Biochemist: How does a binder suit a site where arginines and lysines border a greasy stretch of methionines, leucines and aromatic rings? The target is the mycobacterial epoxide hydrolase EphG: MTEQTTNVSSDIDNAHTVEVFLAALQDQDLTTADAQLDDNLVYENVGFPTIRGRARAIKMFRKLQRPSFGFEAKIHRIAVNGPVVLTERTDVLAVGPVRLQFWVCGVFEVHNGRITLWRDYFDMYDMLKGTVRGLIGAVVPALRPTL

The starting design is a 64-residue minibinder: MSKSIDDFDPDDDAQELIEQAREELKNGNLLKAFAKVFLVFINYDDPDDFKEALEIFIEIVKSL

Structural biologist: Each variant edits the best design so far, the incumbent, and is judged against it. All structures and changes in binding are computed, with no measurement to confirm them.

Biochemist: What does D9M/D11E/A35I do?

Structural biologist: It scores below the incumbent. On helix 2, I35 reaches beyond target F48 to G47 and M124. In the binder's early loop, E11 keeps the salt bridge to target K59, but M9 forfeits the one to R56, and backbone hydrogen bonds to target T50 disappear. Those losses may outweigh the added packing.

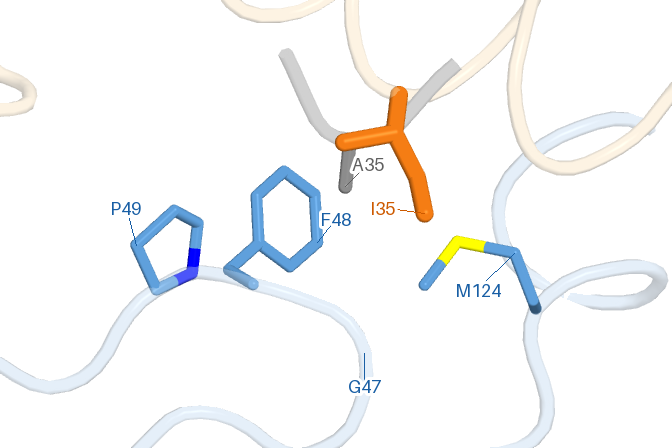
A35I beside target G47, F48, P49 and M124, with the old side chain gray, the new orange and target residues blue. Here and below, any dashes link polar atoms that lie close in one sampled model; the description keeps to bonds found in a majority of the models.

Biochemist: And K32E/F34K/F38M?

Structural biologist: Predicted binding is far weaker, and the binder cannot be placed reliably. Its helix 2 rings, F34 and F38, had covered target F48, L93, L100, M124, M127, L128 and T131. Burying lysine there is probably costly, though no edit is isolated.

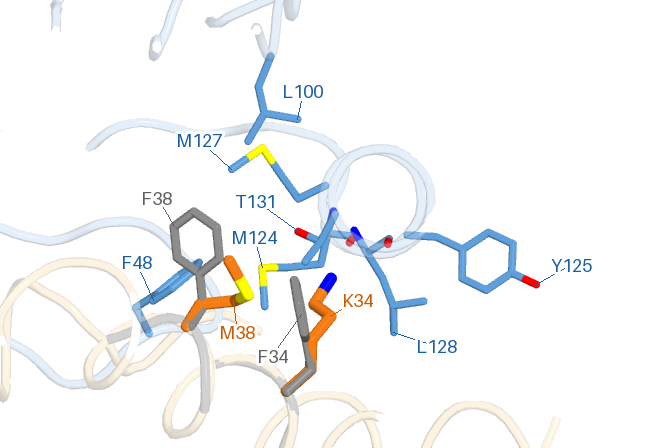
F34K/F38M laid onto the earlier pose, near target F48, M124, M127 and L128.

Biochemist: How about D6P/Y44F/I60A?

Structural biologist: It is expected to hurt. Loop residue F44 gains target F69 and a backbone hydrogen bond to R66. However, P6 loses the backbone bond to target T50, perhaps because proline restricts the loop, and A60 gives up a faint contact with target L128.

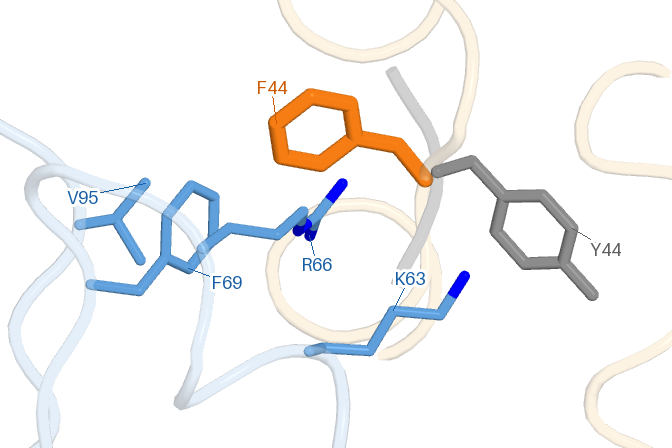
Y44F among target K63, R66, F69 and V95.

Biochemist: What happens with F34W/F41W/D45A?

Structural biologist: Predicted binding is weaker. W34 trades target T131 for F48, W41 settles against T131, and A45 mostly lets go of target R66. Binder F38 also loses target M127, so the larger rings may disturb neighboring packing.

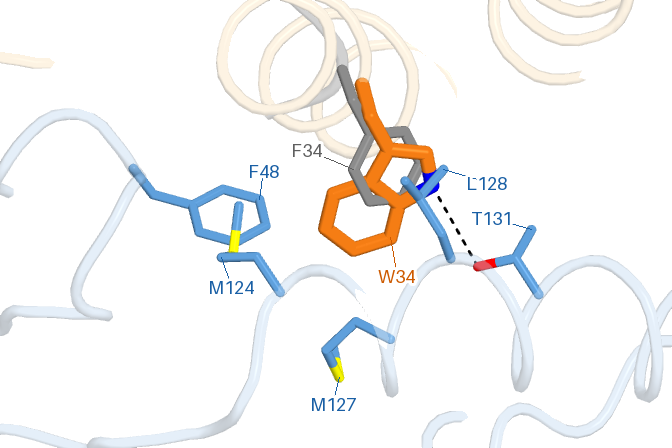
F34W with target F48, M124, M127, L128 and T131.

Biochemist: And F38K/L39A?

Structural biologist: That scores far below the incumbent, with no dependable binding arrangement. Both original side chains lay against target F48, and F38 also reached L93, L100 and M127. Adding charge while trimming its neighbor plausibly dismantles a hydrophobic anchor.

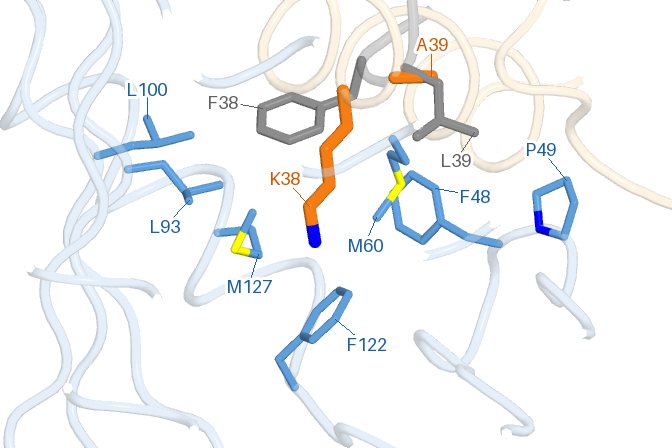
F38K/L39A near target F48, P49, L93, L100 and M127.

Biochemist: Where does D7L/L31P/A35S land?

Structural biologist: It scores below the incumbent. L7 still touches target R52 but cannot form a salt bridge, while S35 retains target F48. P31 only grazes target M124, and proline might also distort helix 2.

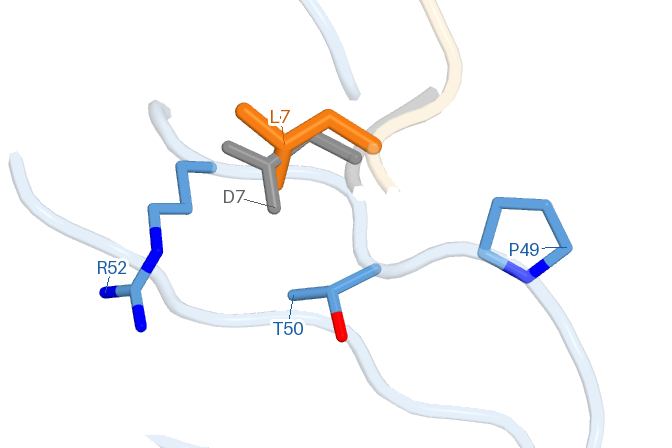
D7L beside target P49, T50 and R52.

Biochemist: What about D6E/L64Q?

Structural biologist: Predicted binding is essentially unchanged. E6 keeps the bond to target T50, which involves only backbone atoms. The binder's terminal Q64 leaves target L128 and brushes Y125, suggesting that the original contact matters little.

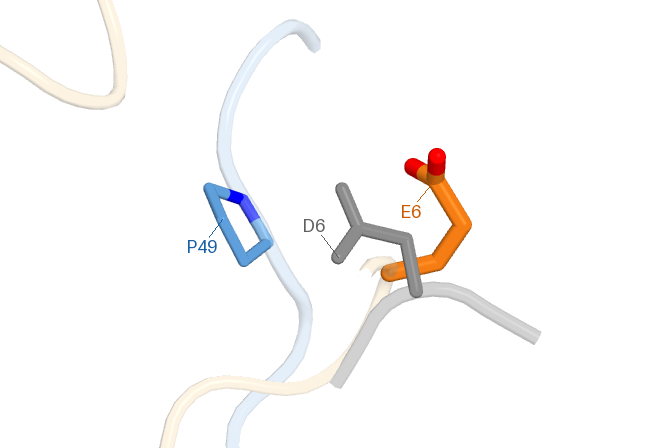
D6E next to target P49.

Biochemist: And F34L/N43F?

Structural biologist: The pair is expected to hurt. On helix 2, F43 keeps target M60 and adds target L64 but drops a backbone bond to K63. The smaller L34 loses target M127 and T131, and binder D9 parts from target R56. Either edit could be responsible.

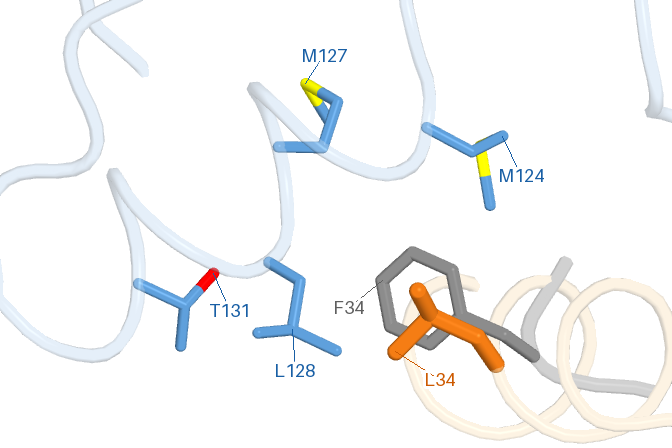
F34L facing target M124, M127, L128 and T131.

Biochemist: What does D7E/L31F/N43L do?

Structural biologist: It scores above the incumbent and replaces it. The longer E7 bridges to target R56 as well as R52, and F31 extends from target M124 to Y125 and L128. L43 lies against target M60, K63 and L64, whose nonpolar portions may suit leucine better than asparagine, although backbone bonds to K63 are lost. All three edits carry forward, with none singled out.

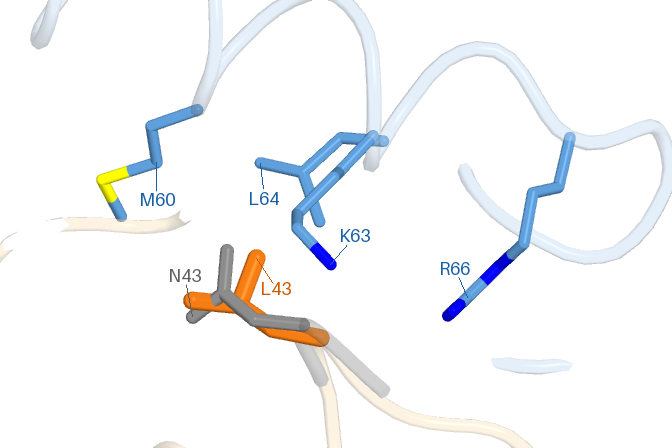
N43L among target M60, K63, L64 and R66.

Biochemist: From there, how does E7Q/F31W/L64E fare?

Structural biologist: Predicted binding is weaker. Neutral Q7 loses target R52 and R56, and binder D9 also releases R56. W31 keeps the same partners, while E64 moves from target L128 to Y125. The lost charge pairing seems the likeliest cause.

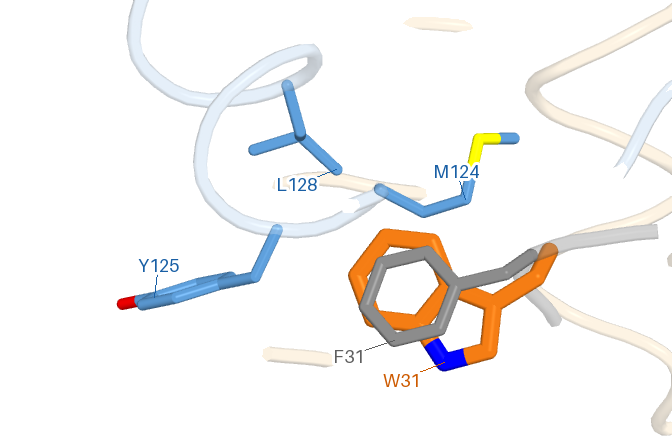
F31W against target M124, Y125 and L128.

Biochemist: And I5F/N29E/F34Y?

Structural biologist: It scores about level, so the incumbent stays. Y34 preserves the ring's packing and adds hydrogen bonds to target T131 and the backbone of M127 and L128. These may merely repay the cost of stripping water from its hydroxyl. Binder positions 5 and 29 remain peripheral.

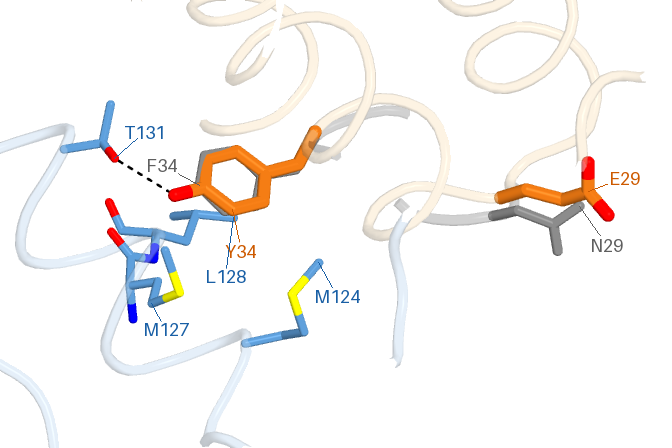
F34Y/N29E, shown with target M124, M127, L128 and T131.

Biochemist: What about F34V/Y44Q/L64M?

Structural biologist: It is expected to hurt badly. V34 loses target M127 and T131, and binder D9 loses target R56. Q44 stays marginal, and M64 adds target Y125. Valine is short and poorly suited to helices, which may contribute, but the contacts don't fully explain so large a drop.

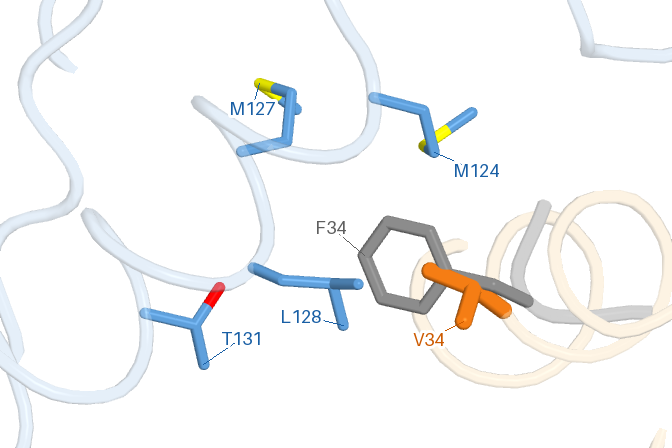
F34V opposite target M124, M127, L128 and T131.

Biochemist: How does D9L/F34E/F50G compare?

Structural biologist: It scores below the incumbent, and the binder shifts position. L9 abandons target R56, E34 loses target M127 and T131, and G50 loses a glancing contact with target L135. Binder D6 picks up R56, but E7 leaves target R52. A carboxylate on the greasy patch and glycine in helix 3 could both be costly.

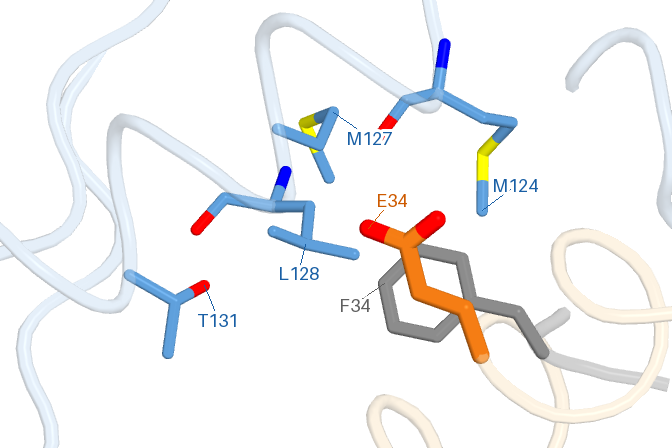
F34E near target M124, M127, L128 and T131.

Biochemist: And F31L/K51N?

Structural biologist: Predicted binding is about the same, and neither edit is kept. L31 holds target M124 but loses Y125 and L128, while binder position 51 stays off the interface. This reversal suggests that the earlier gain owes more to E7, L43 or both than to F31.

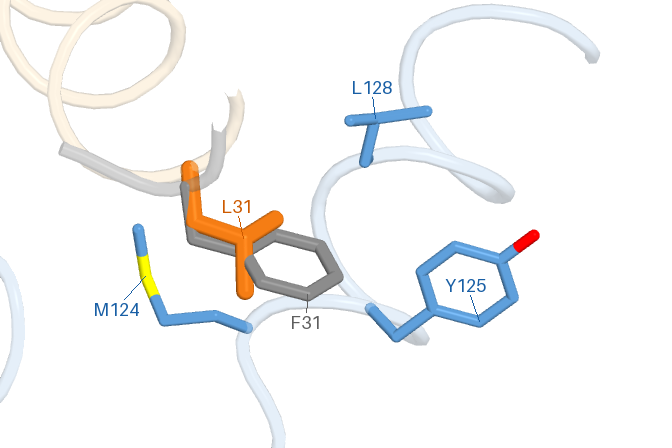
F31L beside target M124, Y125 and L128.

Biochemist: What happens with I5K/F31Y/L43F?

Structural biologist: That combination is expected to hurt. K5 and Y31 keep their predecessors' contacts, but F43 loses target K63, and binder D9 switches from target R56 to K59. Both variants containing F43 lose that R56 bridge, so the ring may displace the loop.

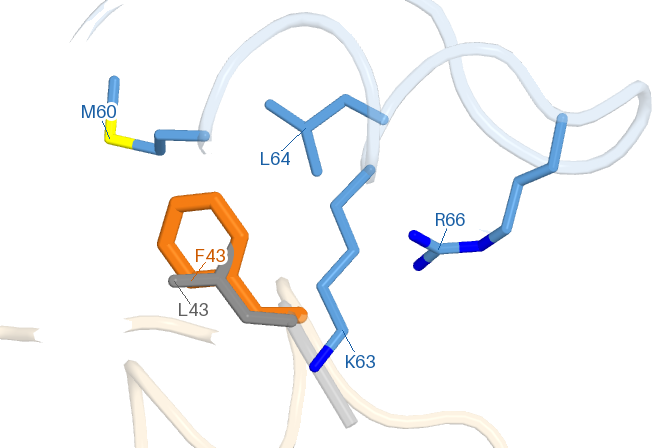
L43F with target M60, K63, L64 and R66.

Biochemist: And F8Y/F57L?

Structural biologist: Predicted binding is stronger, making this the incumbent. Y8 keeps target P49, I51 and the backbone bond to T50. On helix 3, L57 retains target V132 but loses L128, T131 and L135. Binder P10 regains its backbone bond to target K63 while leaving M60. These contacts don't readily explain the gain.

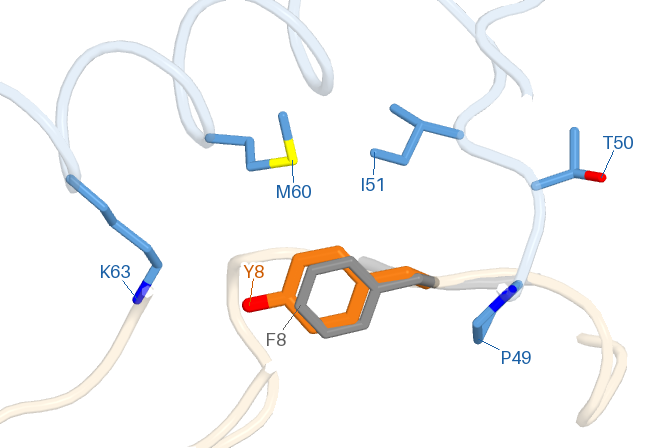
F8Y among target P49, T50, I51, M60 and K63.

Biochemist: Which design is best overall?

Structural biologist: The one carrying D7E/F8Y/L31F/N43L/F57L, which scores far above the start and has a confidently modelled interface: MSKSIDEYDPDDDAQELIEQAREELKNGNLFKAFAKVFLVFILYDDPDDFKEALEILIEIVKSL

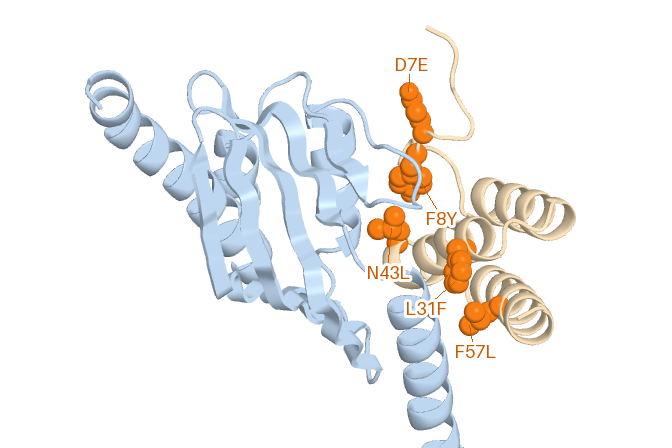
The whole final complex, with the target pale blue, the binder pale orange and side chains that differ from the start as orange spheres.

Biochemist: So what does EphG want from a binder?

Structural biologist: The predictions favor a hydrophobic helix beside an acidic loop, though grouped edits make individual assignments tentative. On the helix, they favor phenylalanine or tyrosine at 34 against target M124, M127, L128 and T131, with F38 and L39 around target F48. Leucine suits binder position 43, facing target M60, K63 and L64, while position 31 accepts leucine or phenylalanine.

In the loop, they favor E7, D9 and D11 opposite target R52, R56 and K59, with binder positions 6 and 8 bonded to the backbone of target T50. Binder Y8 and L57 are favored as a pair. The things to avoid appear to be charge at 34 or 38, smaller side chains or tryptophan at 34, phenylalanine at 43, proline at 6 or 31, and removing the acids at 7 or 9.